# Shaping an antibody interface against GpW

The target is GpW protein, possibly represented here by a single domain. Its binding site is mostly helical and mixes hydrophobic side chains with polar and charged ones.

Target sequence: MAYTAADLARIQSAIAKGELEVQYADRKVRYRSIAELREAQTEIVRALDRANPRSRVFRLRHGGKGVR

Starting antibody Fv: VH: QLQLQESGPGLVKPSETLTLTCTVSGGSISSGLNNWVWIRQPPGKGLEWIGHIFLPEYTNYNPSLKSRVTVSVDTSKNQFSLKLNSVAATDTALYYCARAKIGPYGITDVIWGQGTLVTVSS VL: QSALTQPASVSGSPGQSITISCTGTSSYFSDYYSISWYQQHPGKAPELMIYKVSERPSGVSDRFSGSKSGNTASLTISGLQAEDEADYYCSSSLLISPWVFGGGTKLTVL

Predicted structure:
């Protein structure tokens, strides 16, 4: 998973404060605008939703051994 | 299909701790992107957001209550809970749990429990 | 003392349209905040009527509509009916950030 709930919380804090910089676990990312922050937030939500256990259960992995 | 039901004491003495539990049925508390929310309503008054948890552990609380409130989850029981310390008469209210579904562009659905009345009295 | 200001009451006659306002500061009403409206009948839990300023959940009548202009959100109920008599609350939130509620508006249908 590329993103966590903490990442969503940090970008939401930046949006609420009007700040353009977000500190992720291992780096800072500087955005050009609040609109760009909002787009990044949207992508974080989509990434979290794709990583949701229910979504991943619907993705069958052929070959058996790849499932672990 | 998702349903929420509050449970806990109806009467709590001043200065004690109020603990309420919300039992989730018709879906897993761990499935999907949701805020698991506590809201209260004093008799004859408006709605007040208490706080919520976004799993696994991200919480937010009403600043006016933050020093006294904890929201937690027990995924094995499919439940989340409210703990409110040092209650007073002003904490008498109808307490609701709720699930707010998180979409990419905002909250997209909110399902409420039926509410449980808590009276703080000696 | 609510972070969002609503009129305490509004009234209308059956068949009329009415509008309930919800006013906040710019920090609650920027384009990134989700504005919601809830209907509450006496003795019942609140029910979501409008989310994301103007969207209706499945099952909510198209007589209910929402809008926002500047720092004011509005709930409009057209073709007013007796069962619309209830309390109405606006709220503002940013996904997992703190929520705020308006003080509520009592709608009377006469």
């Amino acid at each position: 998973m590329a993103y966590t709930a903490a990442d969503l919380a940090r970008i939401q804090s930046a949006i609420a404060k009007g700040e353009l910089e977000v500190q992720y676990a291992d780096r800072k990312v500087r955005y050009r605008s609040i609109a760009e922050l909002r787009e990044a937030q949207t992508e974080i939500v989509r990434a979290l939703d794709r990583a949701n256990p229910r979504s991943r259960v619907f993705r069958l992995r052929h070959g058996g051994k790849g499932v672990r | 299909q998702l349903q929420l039901q509050e449970s806990g004491p109806g009467l709590v003495k001043p200065s004690e701790t109020l603990t309420l539990t919300c039992t989730v049925s018709g879906g897993s508390i761990s499935s999907g992107l949701n805020n698991w929310v506590w809201i209260r309503q004093p008799p004859g008054k408006g709605l007040e957001w208490i706080g919520h948890i976004f799993l696994p552990e991200y919480t937010n609380y009403n600043p006016s209550l933050k020093s006294r409130v904890t929201v937690s989850v027990d995924t094995s029981k499919n439940q989340f809970s409210l703990k409110l310390n040092s209650v007073a008469a002003t904490d008498t209210a109808l307490y609701y749990c709720a699930r707010a579904k998180i979409g990419p562009y905002g909250i997209t659905d909110v399902i409420w429990g039926q509410g449980t009345l808590v009276t703080v009295s000696s | 003392q609510s972070a969002l200001t609503q009129p305490a009451s509004v009234s209308g006659s059956p068949g009329q349209s009415i509008t309930i306002s919800c006013t906040g500061t710019s920090s609650y009403f920027s384009d990134y905040y989700s504005i919601s409206w809830y209907q509450q009948h006496p003795g019942k839990a609140p029910e979501l009527m409008i989310y994301k300023v103007s969207e209706r959940p499945s099952g909510v009548s198209d007589r209910f509509s929402g809008s926002k202009s500047g720092n004011t959100a509005s709930l409009t109920i057209s073709g007013l009916q007796a069962e619309d008599e209830a309390d109405y609350y606006c709220s503002s939130s940013l996904l997992i950030s703190p929520w705020v509620f308006g003080g509520g508006t009592k709608l009377t249908v006469l």

All structures and binding effects described here are computed, and none is an experimental observation. The prefixes H: and L: mark the binder's heavy and light chains, each numbered sequentially, and unprefixed residues belong to the target. Each trial modifies the baseline, the best design so far, and is judged against it.

## 1. H:Y105R

In CDR-H3, H:Y105 rests against T42 and hydrogen-bonds to R46. Arginine in its place is expected to enhance affinity, and the change enters the baseline. It forms a salt bridge with E39 and a hydrogen bond to T42, while lying against the like-charged R38. A flexible polar side chain may suit this charged patch better than tyrosine.

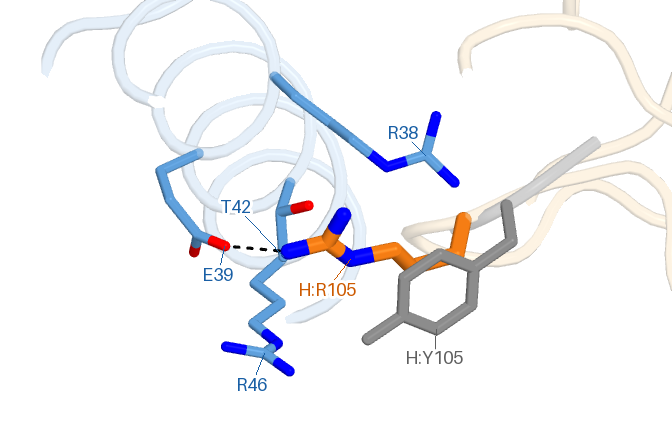
H:Y105R, with the old side chain gray, the new one orange, and target residues R38, E39, T42 and R46 blue. These views use one predicted model apiece and draw its polar contacts as dashes; some don't hold up in repeat predictions, and the text doesn't count them.

## 2. H:G32L/H:F54Y/L:S30G/L:S97G

The backbone of H:G32 in CDR-H1 hydrogen-bonds to N52, and H:F54 in CDR-H2 contacts A5 and L8. L:S30 has no lasting target contact, while L:S97 grazes Q12. Together, the changes are expected to enhance affinity, and all four are kept.

The pose shifts. H:Y54 adds a hydrogen bond to the A5 backbone and reaches A9, H:L32 brushes A5, L48, A51 and N52, and neither glycine engages the target. Nearby, H:L55 meets A5 and H:Y58 meets A6. Better coverage of this helix may help, but no single change can be credited.

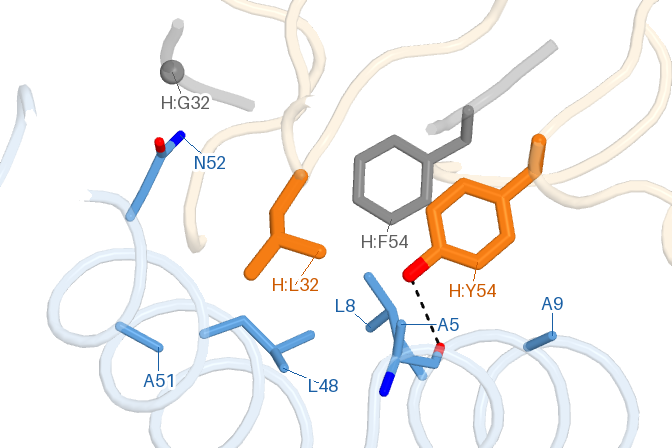
H:F54Y and H:G32L with A5, L8, A9, L48, A51 and N52.

## 3. H:R105H

Histidine replaces the arginine that pairs with E39. Predicted affinity is essentially unchanged, so the baseline keeps arginine. Histidine makes no persistent target contact, which suggests that the salt bridge is dispensable and that trial 1 owes something to removing tyrosine.

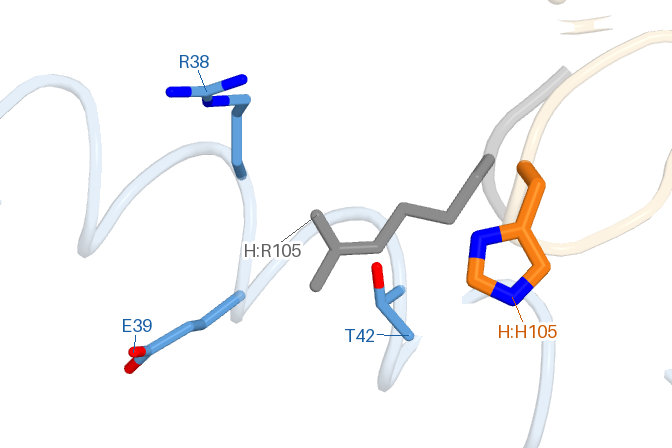
H:R105H beside R38, E39 and T42.

## 4. L:Y32W

L:Y32 in CDR-L1 lies against I15, I34 and R38 and hydrogen-bonds to the I34 backbone. Tryptophan is expected to enhance affinity and is carried forward. It gives up the hydrogen bond but extends the packing to L37 and Q41. The larger ring probably covers this largely hydrophobic patch more completely.

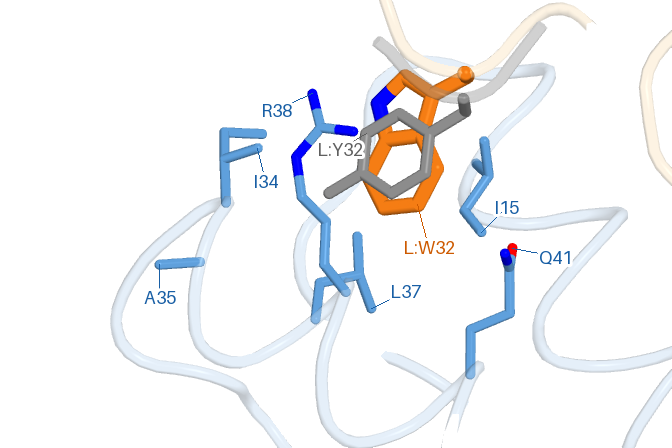
L:Y32W among I15, I34, L37, R38 and Q41.

## 5. H:L33V

H:L33 in CDR-H1 contacts V45, L48 and D49. Shortening it to valine is expected to reduce affinity, so leucine stays. Valine loses V45, and CDR-H2 loses some packing on A5, A6 and A9. Although H:I102 gains contact with L8 and V45, this apparently cannot replace leucine's reach.

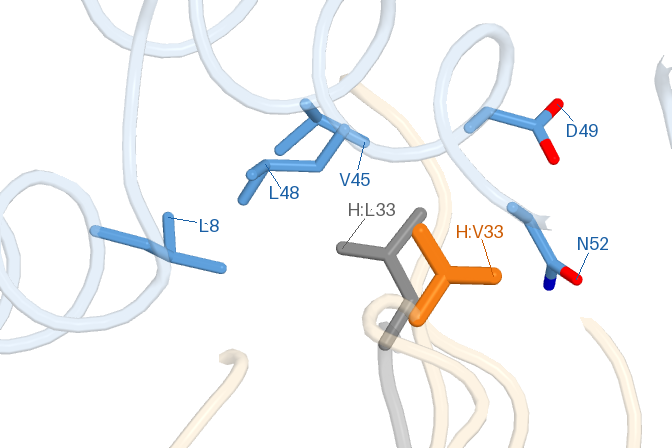
H:L33V with L8, V45, L48 and D49.

## 6. L:L94M

In CDR-L3, L:L94 sits against A16. Methionine leaves expected affinity about where it was and is not adopted. It reaches I15 as well as A16, a reminder that an added contact need not bring a benefit.

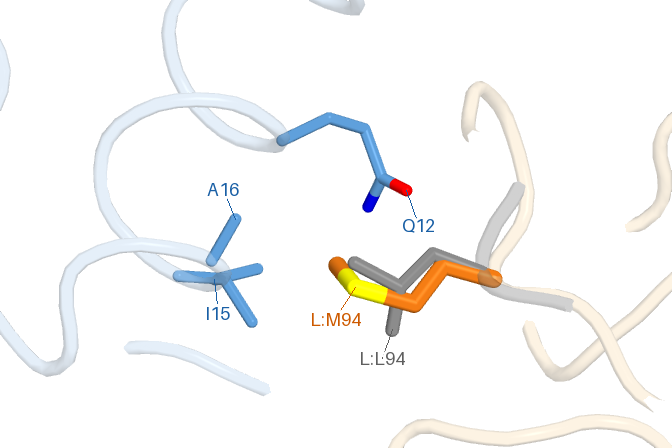
L:L94M near Q12, I15 and A16.

## 7. H:P56E

H:P56 belongs to CDR-H2 but has no stable contact with GpW. Glutamate here is expected to reduce affinity, and proline is retained. Glutamate does not engage the target either, while H:L32 loses its hold on N52. Direct contacts do not explain the result, though proline may support the loop's shape.

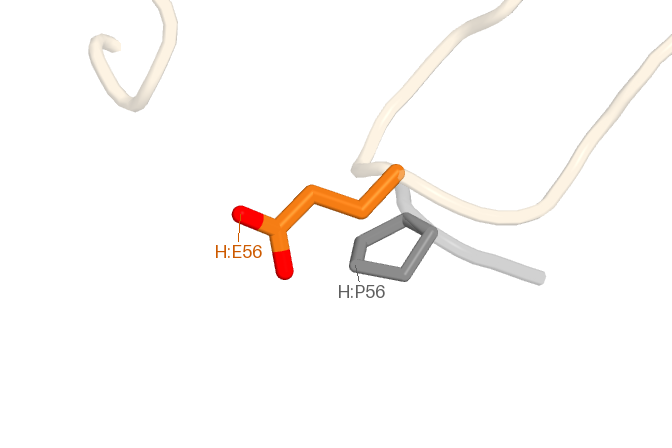
H:P56E, with no target residue close enough to draw.

## 8. L:W32G

This change removes the ring that spans I15, I34, L37, R38 and Q41. A large reduction in affinity is expected, and the baseline stands. Glycine only skims I15 and R38, and H:Y54 also loses L8. Leaving the hydrophobic patch uncovered is the likely cost.

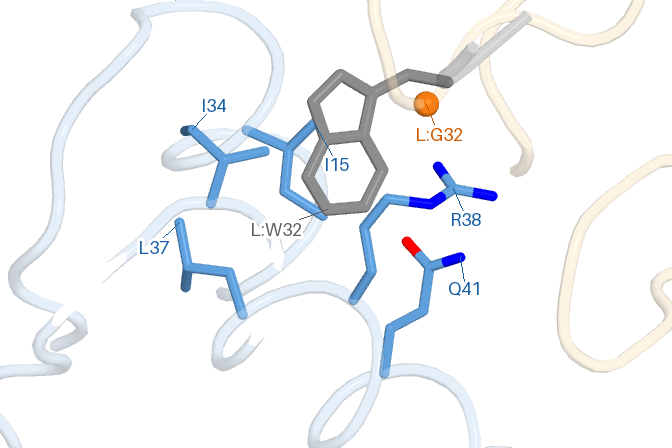
L:W32G with I15, I34, L37, R38 and Q41.

## 9. H:L32S/H:L33F/H:Y54F/L:L95Y

In the baseline, H:L32 contacts L48 and N52, H:L33 contacts V45, L48 and D49, H:Y54 covers A5, L8 and A9, and L:L95 meets Q12 and Q41. The combination is expected to reduce affinity sharply and is discarded. No reliable pose emerges, so contacts cannot explain the loss or assign it to one change.

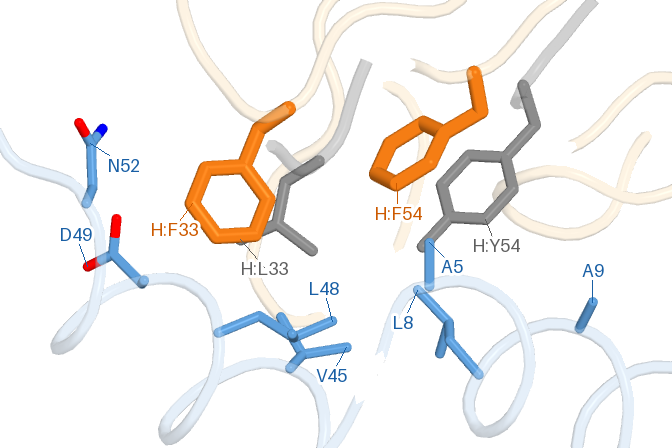
H:L33F and H:Y54F with A5, L8, A9, V45, L48 and D49.

## 10. H:L33I/H:Y54L/L:W32M/L:I96S

Three changes alter the packing of H:L33 around V45, H:Y54 around A5 and L:W32 around I34. The fourth replaces L:I96, which touches L8, A9 and Q12. Expected affinity is greatly reduced, and none is kept. The binder cannot be placed with confidence, so disruption of several packing sites is only a plausible explanation.

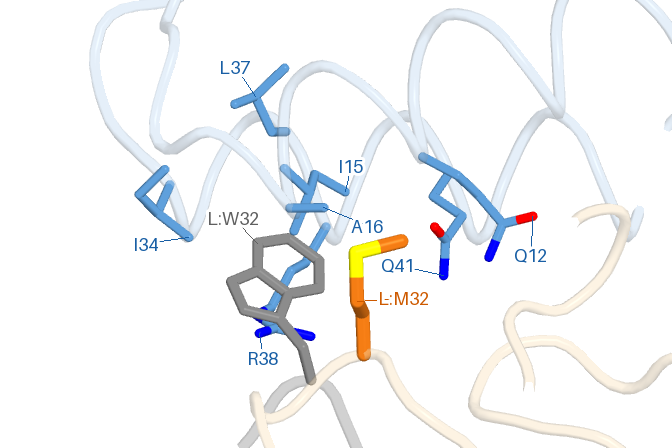
L:W32M near I15, I34, L37, R38 and Q41.

## 11. H:I102V

H:I102 in CDR-H3 makes only glancing contact with L8 and V45. Trimming it to valine is expected to reduce affinity, so isoleucine remains. Valine grazes the same residues, and the contacts offer no clear reason for the difference.

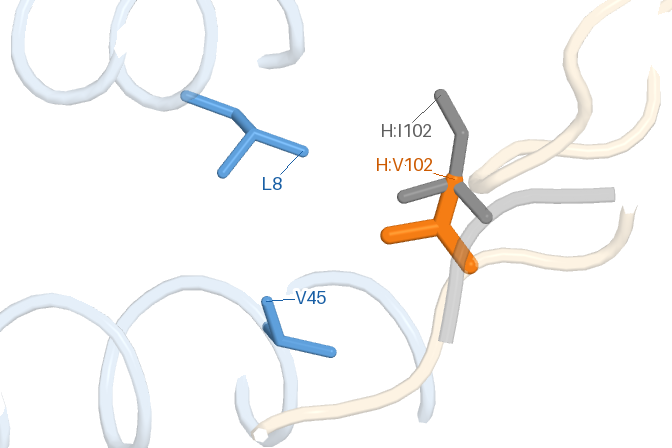
H:I102V beside L8 and V45.

## 12. H:L32K

H:L32 leans on L48 and N52, with a backbone hydrogen bond to the latter. With lysine, reduced affinity is expected, and the baseline is unchanged. Lysine preserves these contacts and adds A51, but H:Y54 loses A9 and H:L55 loses A5 and A6. A charged side chain here may disturb the seating of neighboring CDR-H2.

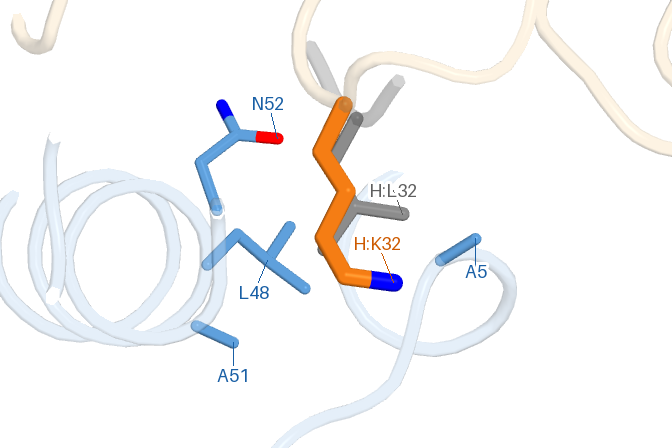
H:L32K with A5, L48, A51 and N52.

## 13. H:L32G/H:Y54F/H:R105Y/L:W32F

Three changes restore starting residues, replacing H:L32 at L48 and N52, H:Y54 at A5, L8 and A9, and H:R105, which now hydrogen-bonds to T42. The fourth shrinks the ring over the I34 patch. This set is expected to reduce affinity and is dropped.

H:G32 only brushes N52, H:F54 loses A9 and the bond to A5, and L:F32 misses Q41. H:Y105 returns to T42 and R46. Several small losses may be adding up.

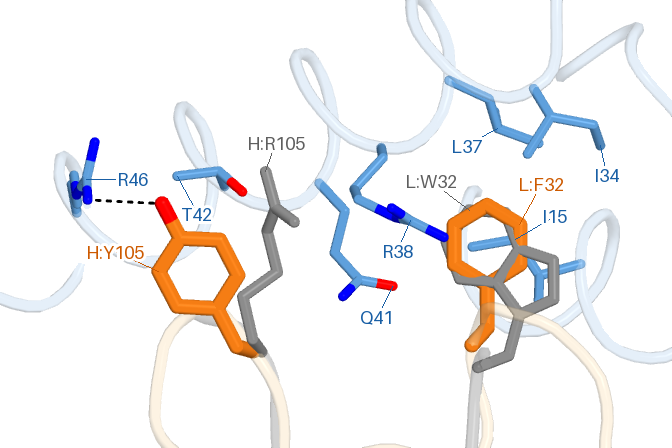
L:W32F and H:R105Y with I15, I34, L37, R38, Q41, T42 and R46.

## 14. H:R105Y

Here the arginine bonded to T42 reverts to tyrosine on its own. The reversal is expected to reduce affinity, so arginine stays. Tyrosine makes only faint contact with T42 and R46. Read alongside trials 1 and 3, this suggests a poor fit for tyrosine more than a strict need for positive charge.

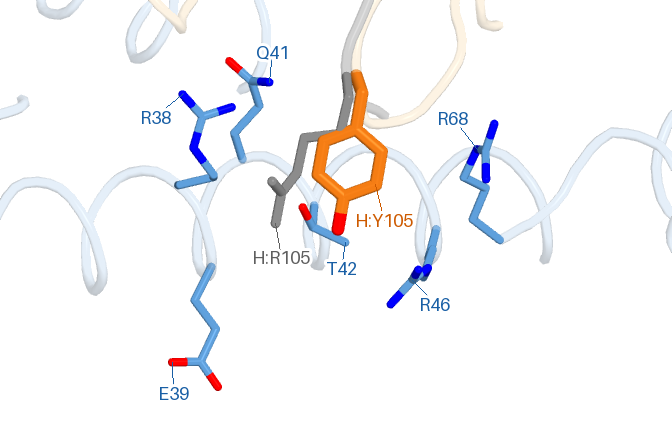
H:R105Y near R38, E39, Q41, T42 and R46.

## 15. L:W32D

Aspartate replaces the tryptophan covering I15, I34, L37, R38 and Q41. The change is expected to reduce affinity and is not kept. Aspartate forms a salt bridge with R38 and still meets I15, but loses the other three residues. H:P104 also loses its backbone bond to Q41 and its packing on T42. An ion pair seems a poor substitute for broad nonpolar coverage.

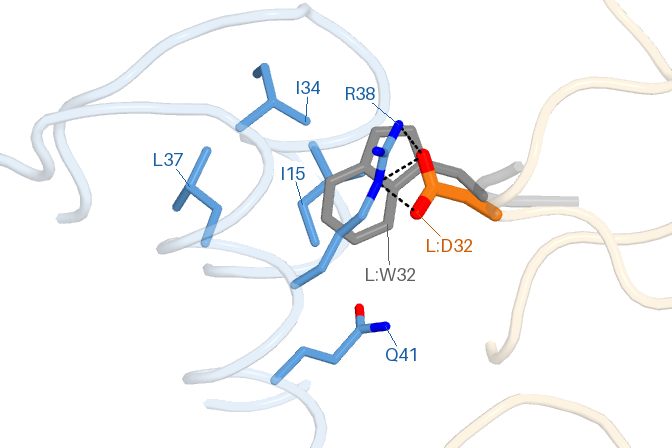
L:W32D among I15, I34, L37, R38 and Q41.

## 16. H:S31Q/H:L55F/H:I102F/L:D31N

H:S31 lightly touches N52, H:L55 rests on A5 and A6, H:I102 grazes L8 and V45, and L:D31 forms a salt bridge with R38. Changing all four is expected to reduce affinity substantially, and the baseline holds.

H:Q31 gains a hydrogen bond to N52 and H:F102 settles against L8. However, H:F55 only skims A5, L:N31 loses the salt bridge, and H:Y54 loses A9 and its bond to A5. These losses probably outweigh the gains, though their shares are unknown.

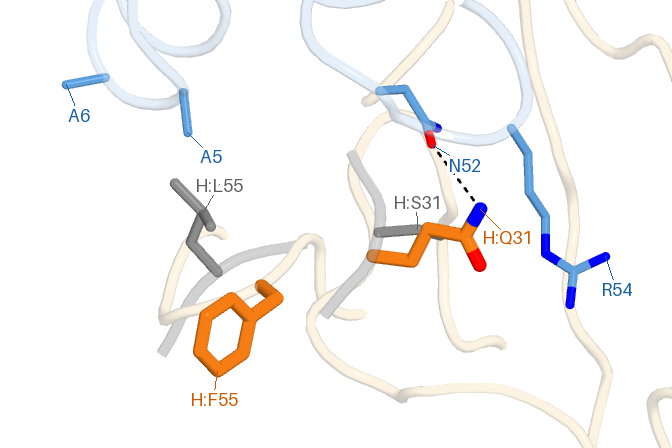
H:S31Q and H:L55F with A5, A6, N52 and R54.

## 17. H:Y54F/H:R105G/L:W32A/L:L94F

H:Y54 and H:R105 hydrogen-bond to A5 and T42 respectively, L:W32 covers the I34 patch, and L:L94 touches A16. A steep reduction in affinity is expected, and the changes are set aside.

In a shifted pose, both hydrogen bonds disappear and L:A32 scarcely reaches I15 and R38, although L:F94 spreads over Q12, I15 and A16. Trial 8 makes the missing tryptophan a likely contributor, but this trial does not isolate it.

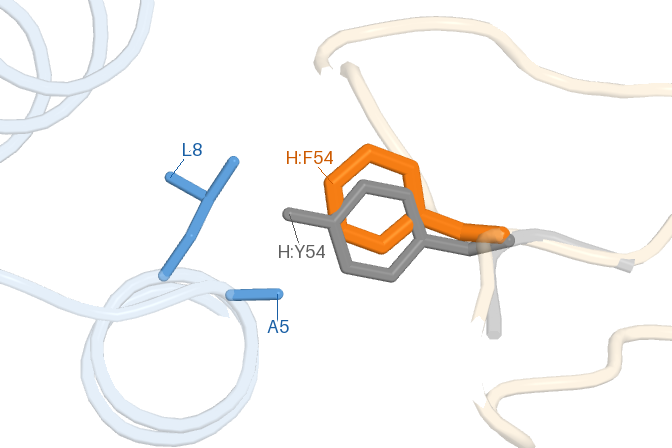
H:Y54F beside A5 and L8, with the old binder laid onto the new pose.

## The resulting design

The best design is the baseline from trial 4, carrying H:G32L/H:F54Y/H:Y105R/L:S30G/L:Y32W/L:S97G. These changes are expected to enhance affinity greatly over the start, and the interface is predicted with confidence.

Final sequence: VH: QLQLQESGPGLVKPSETLTLTCTVSGGSISSLLNNWVWIRQPPGKGLEWIGHIYLPEYTNYNPSLKSRVTVSVDTSKNQFSLKLNSVAATDTALYYCARAKIGPRGITDVIWGQGTLVTVSS VL: QSALTQPASVSGSPGQSITISCTGTSSYFGDWYSISWYQQHPGKAPELMIYKVSERPSGVSDRFSGSKSGNTASLTISGLQAEDEADYYCSSSLLIGPWVFGGGTKLTVL

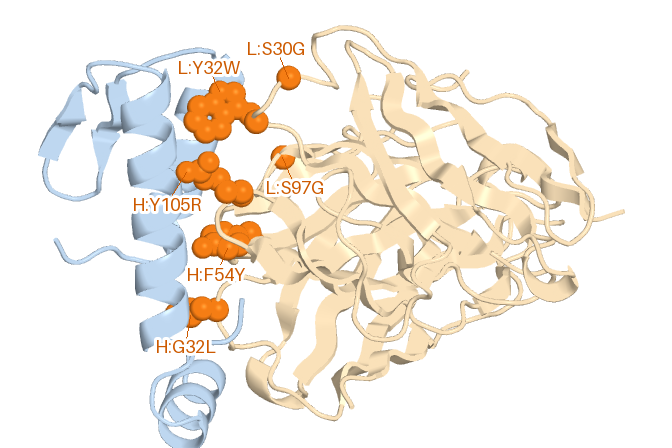
The whole final complex, with GpW pale blue, the binder pale orange, and side chains that differ from the start as orange spheres.

## What GpW wants from a binder

The predictions most clearly favor a large aromatic side chain at L:32, where tryptophan covers I15, I34, L37, R38 and Q41. They also favor leucine at H:32 and H:33, along the stretch from V45 to N52, together with isoleucine at H:102 and proline at H:56. At H:105, near E39 and T42, arginine and histidine fare similarly.

In the favored model, H:Y54, H:L55 and H:Y58 cover the helix from A5 to A9. L:L95 and L:I96 add hydrophobic packing and backbone hydrogen bonds to Q12, the H:P104 backbone bonds to Q41, and L:D31 pairs with R38. None of these is changed alone, so their individual requirements are less certain.

The predictions argue against glycine or aspartate at L:32, lysine at H:32, valine at H:33 or H:102, glutamate at H:56 and tyrosine at H:105. Above all, they favor preserving broad hydrophobic coverage over trading it for an isolated polar contact.